Client: The target is an AsnC family transcriptional regulator from Rhodobacterales: MRCVFVNIRCKPGTSYKVAEDIALREFHSELYSTSGPFDLLLKLYISDKDDVGKFINENLLQIPNIERTETTLTFKAF

The starting nanobody, numbered sequentially along the chain, is: QVKLQESGGGLVQPGESLTLSCAVSVRLSDFLIAGWYRQAPGKQREMVASIALSGKTRYLDSVKGRFTVSRDNTKNTVKLQMNSLKPEDTAIYYCNAARFDDALLAHYWGQGTQVTVSS

Structure prediction before any mutation:
């Protein structure tokens, strides 16, 4: 399993709707409401067998009202 | 303190129906998502049905058309109507609900109720 973090910028006024859609799909490990240039921070685990970019495109980017994302791959937890 | 308490489980014959109910000890309208998971012996827990505060729903493919999730925010209850039950639906069913506690979308779980469909 690989831990991946995704910062999500939502269309203004839609962050709770995006959060609902993420929660309904249940692929998140943790979901945070954040301040600054992004509205949500998503923590998820992806199988080592799976393509991270494909997973994000097929699951996250299909959700309406997402304007942009920034994905951070991790190597090791301390 | 948030408590989720399931009821309505039991032993039934194939093709019969059950209604599961989940009582939530606090305002259910504070919860972005509520729903039901199940776990059969030797298997991983899986989402069965979820319902958002907006009313949007999602179902496990194998239960679509047979199960219906609902939430009543005035009675603080989440229900699962289970029709046309099959032996493969045998599992412990858990109520789940999530709300933002400050920044984090926090999940709360019930203790589970057994559903057994005879083979």
């Amino acid at each position: 399993m690989r831990c991946v973090f995704v910062n999500i910028r939502c269309k203004p006024g839609t962050s709770y709707k995006v959060a609902e859609d993420i929660a309904l799909r249940e692929f998140h490990s943790e979901l945070y409401s954040t301040s600054g240039p992004f509205d949500l921070l998503l923590k998820l685990y992806i199988s080592d067998k799976d393509d991270v970019g494909k997973f994000i495109n097929e699951n996250l980017l299909q959700i309406p009202n997402i304007e942009r994302t920034e994905t951070t791959l991790t190597f090791k937890a301390f | 303190q948030v408590k989720l308490q399931e009821s309505g489980g039991g032993l039934v014959q194939p093709g019969e129906s059950l209604t599961l109910s989940c009582a939530v000890s606090v305002r259910l309208s504070d919860f972005l998502i509520a729903g039901w998971y199940r776990q059969a012996p030797g298997k991983q827990r899986e989402m069965v049905a979820s319902i958002a505060l907006s009313g949007k729903t999602r179902y496990l493919d194998s239960v679509k058309g047979r199960f219906t999730v609902s939430r009543d925010n005035t009675k603080n209850t989440v229900k699962l109507q289970m029709n046309s039950l099959k032996p493969e639906d045998t599992a412990i069913y858990y109520c789940n609900a999530a709300r933002f506690d400050d920044a984090l979308l926090a999940h709360y779980w019930g203790q589970g109720t057994q559903v057994t469909v005879s083979s």

Consultant: All structures and binding changes described here are computed, not measured.

Client: Binder R58, in CDR2, rests against target L24 and R25 and hydrogen-bonds to the L24 backbone. Is R58D predicted to make the binder stickier?

Consultant: No, far less sticky, with no reliable binding pose. Aspartate is probably too short to replace that packing, and it cannot donate the hydrogen bond. The parent sequence stays.

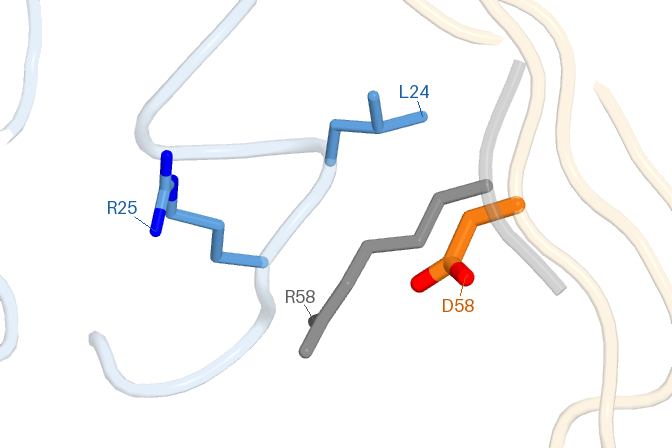
R58D beside target L24 and R25, with the old side chain gray, the new one orange and target residues blue. Only one of the repeated predictions is pictured each time, with dashes for its possible hydrogen bonds; some don't hold up in repeat predictions, and the text doesn't count them.

Client: In CDR2, A52 sits against target E20 and L24, while K56 touches L24 and forms a salt bridge with target D21. Is A52W/K56L a downgrade from the parent sequence?

Consultant: Yes, a large predicted downgrade, without a dependable pose. Tryptophan may crowd the target helix, and leucine cannot form the salt bridge, but the two effects can't be separated.

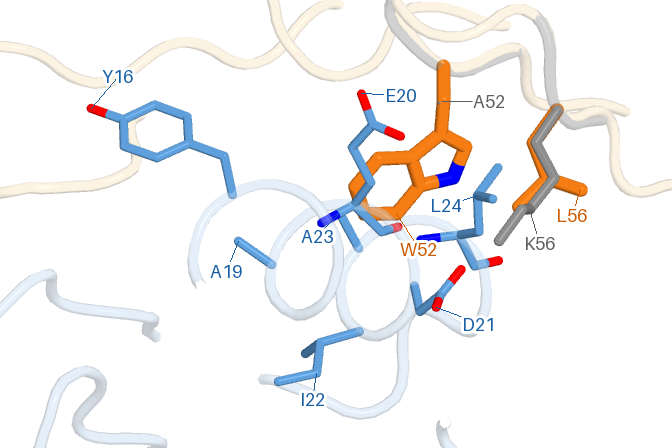
A52W/K56L laid onto the earlier pose, near target E20, D21 and L24.

Client: F100, in CDR3, contacts target Y16, A19, Y32 and S33. Is F100R predicted to strengthen or weaken binding?

Consultant: To weaken it. Arginine only grazes target A19 and L31. Binder A103 switches its backbone hydrogen bond from target S33 to L31, and binder R58 loses its bond to target L24. A flexible, charged side chain seems a poor substitute for a ring between the target's helix and strand.

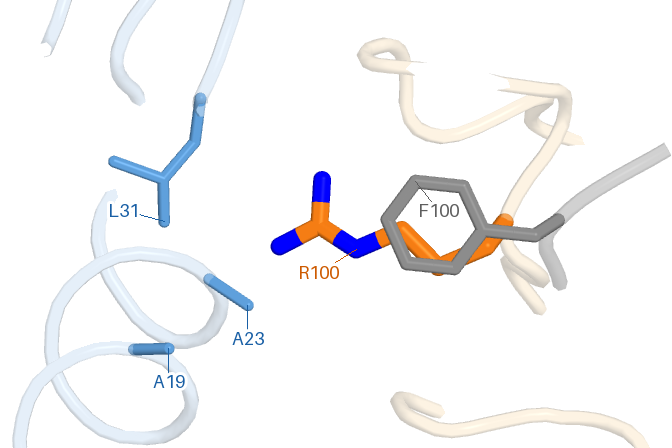
F100R with the old binder laid onto the new pose, near target A19, A23 and L31.

Client: A103, also in CDR3, makes a backbone-to-backbone hydrogen bond with target S33. Comment on whether A103F favours or disfavours binding.

Consultant: It does neither in the prediction, so alanine stays. The backbone bond persists and the ring finds no new contact, which suggests it has little to offer here.

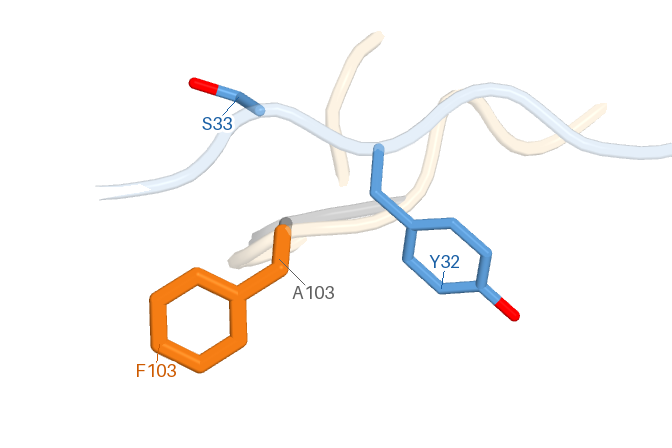
A103F beside target Y32 and S33.

Client: At that same position bonded to target S33, evaluate A103G: better binder, worse binder, or equivalent?

Consultant: A better binder, as modelled, and G103 enters the parent sequence. The bond to S33 remains, so the contacts don't explain the gain. Glycine's backbone freedom may let the loop settle more comfortably against the strand.

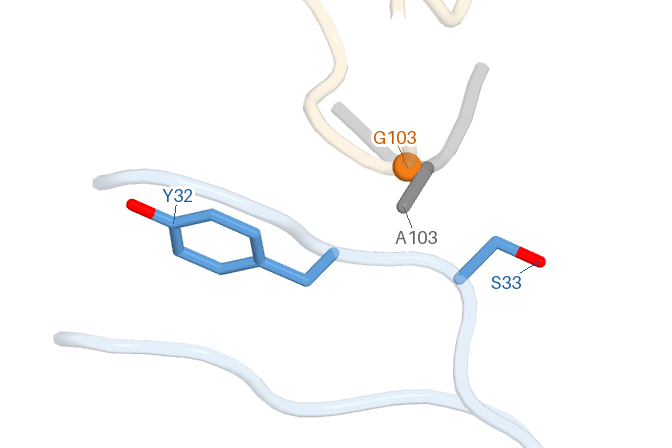
A103G beside target Y32 and S33.

Client: R58 holds target L24 by packing and a hydrogen bond, and F100 now touches target A19, L31, Y32 and S33. Assess whether R58F/F100Y damages binding.

Consultant: It does; predicted binding suffers badly, and no convincing pose emerges. Phenylalanine cannot supply arginine's hydrogen bond, and tyrosine's hydroxyl may fit poorly at 100. Either or both could be responsible.

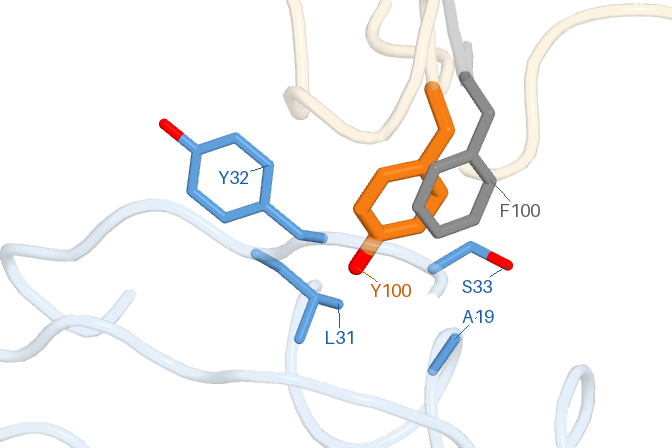
F100Y laid onto the earlier pose, near target A19, L31, Y32 and S33.

Client: G103 touches target S33 through its backbone bond. Does G103L make the binder stickier?

Consultant: No, it is predicted to be less sticky, although the bond survives. Losing glycine's flexibility may contribute. Bulk alone is an unlikely explanation, since phenylalanine does about as well as alanine.

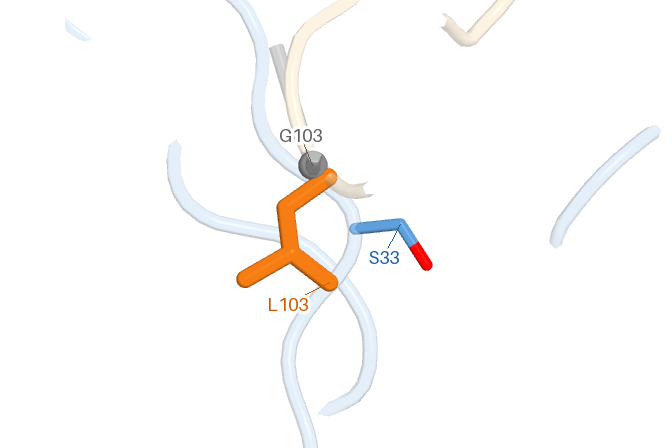
G103L beside target S33.

Client: Binder L32, in CDR1, lies against target A19 and E20. Should L32N be considered a downgrade?

Consultant: Yes, a steep one in the prediction. Asparagine makes no lasting contact, binder F100 slips off target A19 and Y32, and binder R58 loses its hydrogen bond to target L24. Leucine's nonpolar surface probably helps seat the whole binder on the helix.

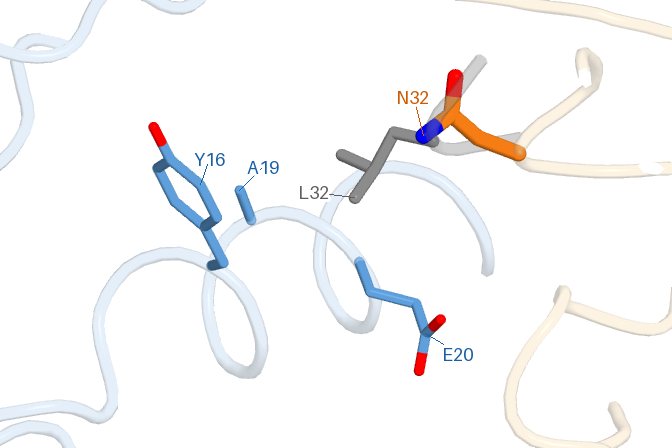
L32N near target Y16, A19 and E20.

Client: Take the same leucine, against target A19 and E20. Is L32G predicted to strengthen or weaken binding?

Consultant: To weaken it greatly, leaving no trustworthy pose. Glycine removes the side chain altogether, which again suggests that this spot needs hydrophobic packing.

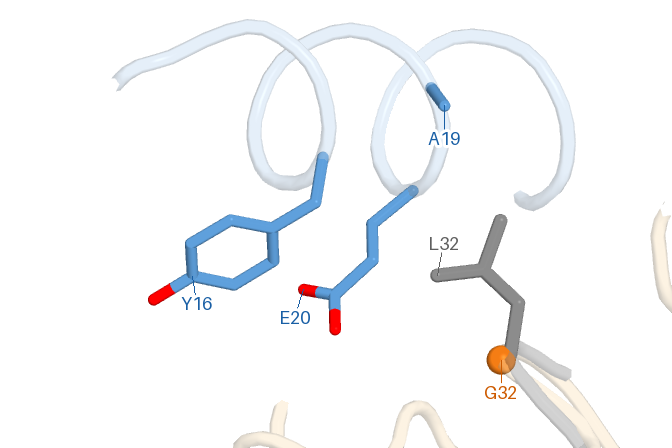
L32G laid onto the earlier pose, near target Y16, A19 and E20.

Client: Binder S50, in CDR2, only brushes target L24. Does S50L favour or disfavour binding?

Consultant: It favours predicted binding and joins G103 in the parent sequence. Leucine packs against target L24 and E26, though binder F100 loses contact with target L31. The larger, nonpolar side chain likely fills space that serine leaves open.

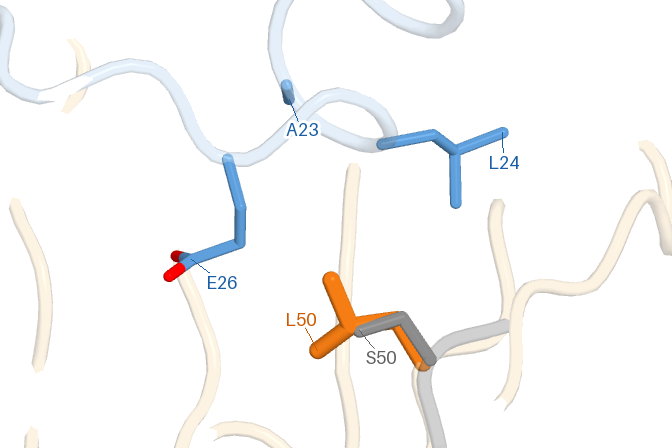
S50L beside target A23, L24 and E26.

Client: R58 now leans on target L24 and R25 and hydrogen-bonds to both backbones. Evaluate R58L: better, worse, or equivalent?

Consultant: A worse binder, by prediction. Leucine still touches L24 but loses R25 and both hydrogen bonds. Packing alone seems insufficient here: arginine also offers donors to backbone carbonyls at the end of the helix.

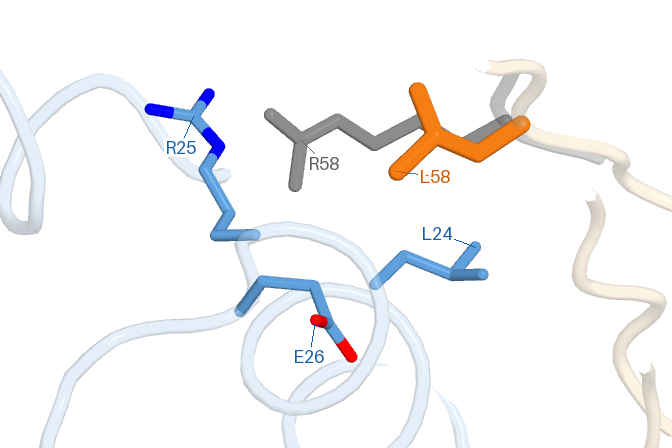
R58L beside target L24, R25 and E26.

Client: Binder K56 pairs with target D21 and touches L24. Assess whether K56S damages binding.

Consultant: It doesn't; predicted binding is stable, and with no clear gain the parent sequence keeps lysine. Serine merely skims target K17 and L24, while binder F100 regains target L31. The salt bridge appears dispensable, perhaps because water competes for both charges.

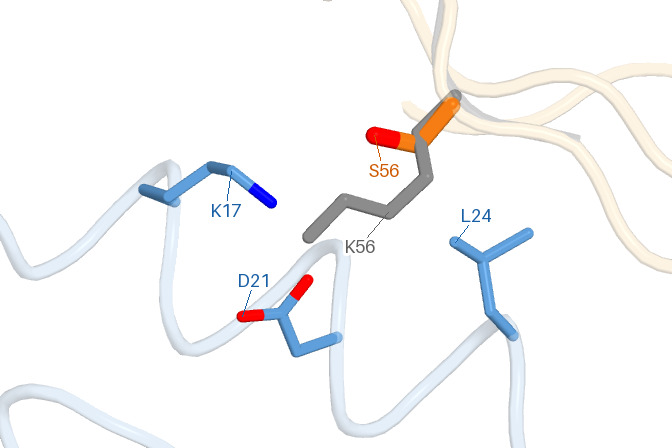
K56S near target K17, D21 and L24.

Client: F100 currently nestles against target Y16, A19, Y32 and S33. Does F100L make the binder stickier?

Consultant: No, much less sticky in the model. Leucine keeps Y16 and S33 but lets go of A19 and Y32, even as binder L104 picks up target E30. Being hydrophobic is apparently not enough; the broad, flat ring probably matters.

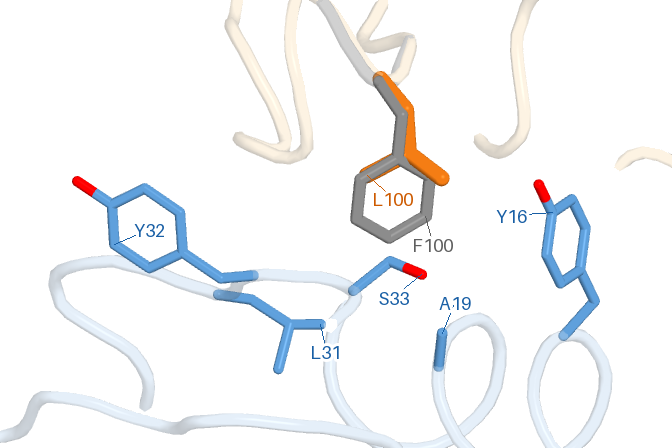
F100L among target Y16, A19, L31, Y32 and S33.

Client: Binder S29, in CDR1, has no persistent contact with the target. Is S29A a downgrade?

Consultant: No, essentially a lateral move in the prediction, and serine stays. Alanine makes no steady contact either, as one might expect of a small change away from the interface.

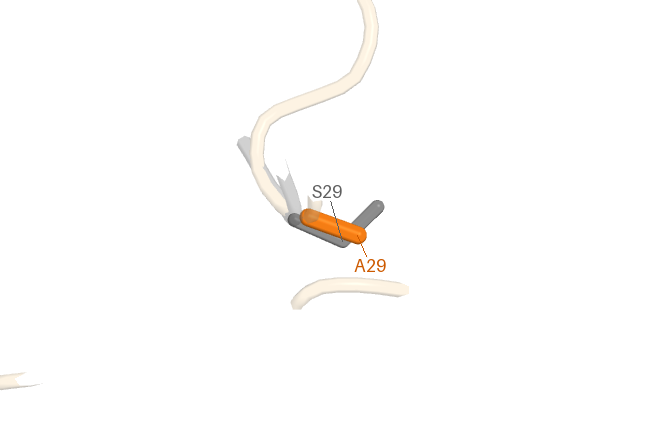
S29A, with no target residue close enough to draw.

Client: Binder L32 touches target A19 and E20, and binder A52 touches E20 and L24. Is L32F/A52L predicted to strengthen or weaken binding?

Consultant: To weaken it sharply, with no credible pose. Both changes add bulk against the same helix, so crowding is plausible, though neither can be singled out.

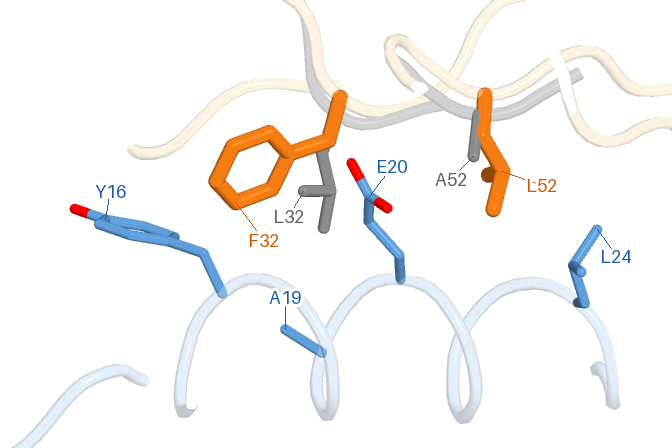
L32F/A52L near target Y16, A19, E20 and L24.

Client: S54, in CDR2, hydrogen-bonds to target E20 through both backbone and side chain. F100 contacts target Y16, A19, Y32 and S33. Comment on whether S54N/F100I favours binding.

Consultant: It strongly disfavours predicted binding. Asparagine touches and hydrogen-bonds to E20, but the backbone bond goes. Isoleucine retains only Y16. Binder R58 also loses its bond to target L24, while binder L105 and H107 gain contacts with target H28. The result resembles F100L, but S54N may share the responsibility.

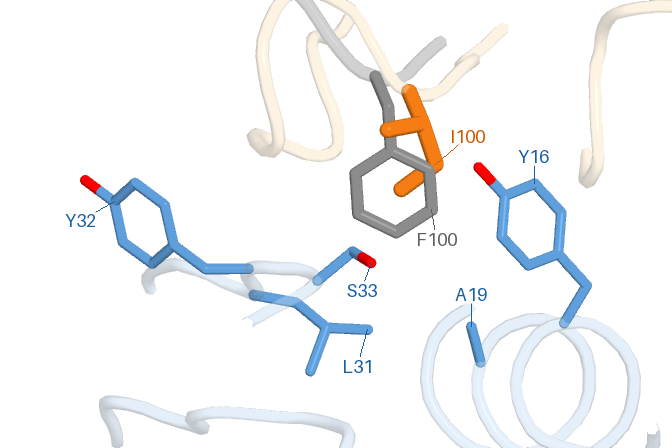
F100I among target Y16, A19, L31, Y32 and S33.

Client: Neither A98 nor A106, both in CDR3, contacts the target consistently. Evaluate A98Q/A106T: better, worse, or equivalent?

Consultant: A better binder in the prediction, so both changes enter the parent sequence. Q98 just reaches target A23, and T106 makes no steady contact. Elsewhere, binder F100 gains target L31 and binder L104 gains target E30. The benefit may come indirectly through loop shape, and neither change can be credited alone.

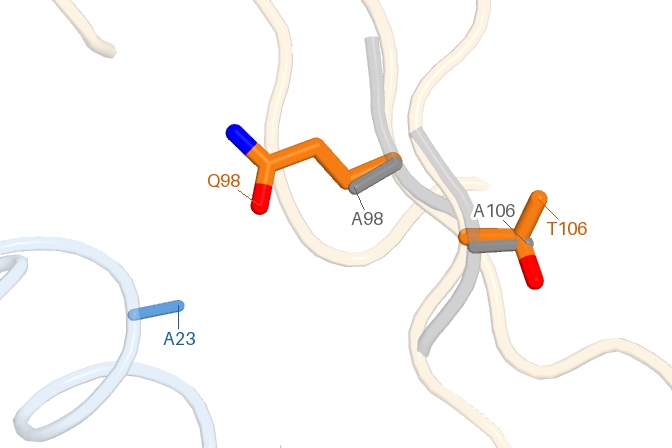
A98Q/A106T near target A23.

Client: L105, in CDR3, packs against target L31 and shares a backbone hydrogen bond with it. Assess whether L105F damages binding.

Consultant: It does; predicted binding suffers. Phenylalanine keeps both L31 interactions and adds target A23, and binder L32 and F100 gain target Y16. However, binder L32 loses target A19, binder L53 loses its backbone bond to target E20, and binder L104 loses target E30. The larger ring seems to nudge the rest of the interface out of place.

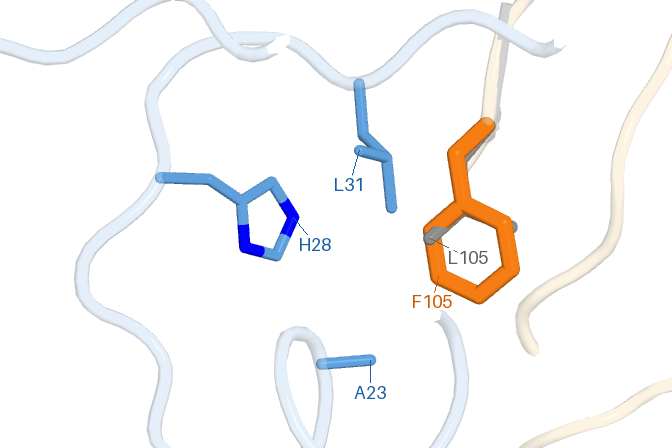
L105F near target A23, H28 and L31.

Client: Which design comes out best overall?

Consultant: The one carrying S50L/A98Q/A103G/A106T, which has a confidently modelled interface and is predicted to bind far better than the start: QVKLQESGGGLVQPGESLTLSCAVSVRLSDFLIAGWYRQAPGKQREMVALIALSGKTRYLDSVKGRFTVSRDNTKNTVKLQMNSLKPEDTAIYYCNAQRFDDGLLTHYWGQGTQVTVSS

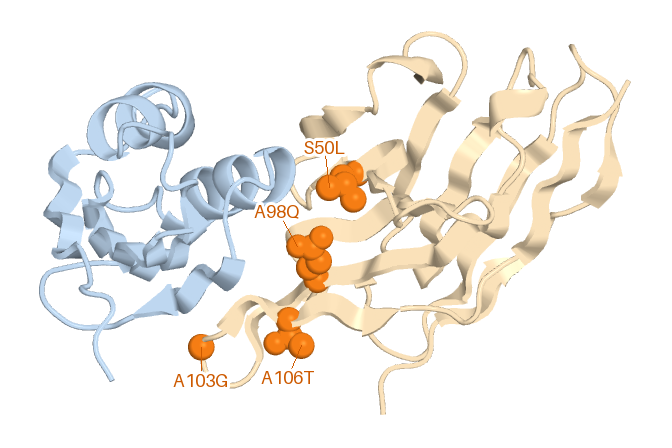
The final complex, with the target pale blue, the binder pale orange and the side chains that differ from the start as orange spheres.

Client: What does this target want from a binder?

Consultant: The predictions favour nonpolar packing on the target helix around A19 to L24, combined with backbone pairing along its strand at L31 and S33.

On the helix, they favour leucine at binder 32 against target A19 and E20, leucine at 50 against target L24 and E26, and arginine at 58 to reach the target's L24 and R25 backbones. Binder I33, Y37 and M47 add contacts but are never varied, and binder L53 and S54 hydrogen-bond to target E20.

In CDR3, they favour phenylalanine at 100 to span helix and strand, glycine at 103, leucine over phenylalanine at 105, and Q98 with T106 as a pair. Binder positions 29 and 56 tolerate the small residues tried.

The predictions argue against a polar or missing side chain at 32, giving up arginine's hydrogen bonds at 58, and replacing the ring at 100. Extra bulk at 52 also looks risky, though it only appears alongside other changes.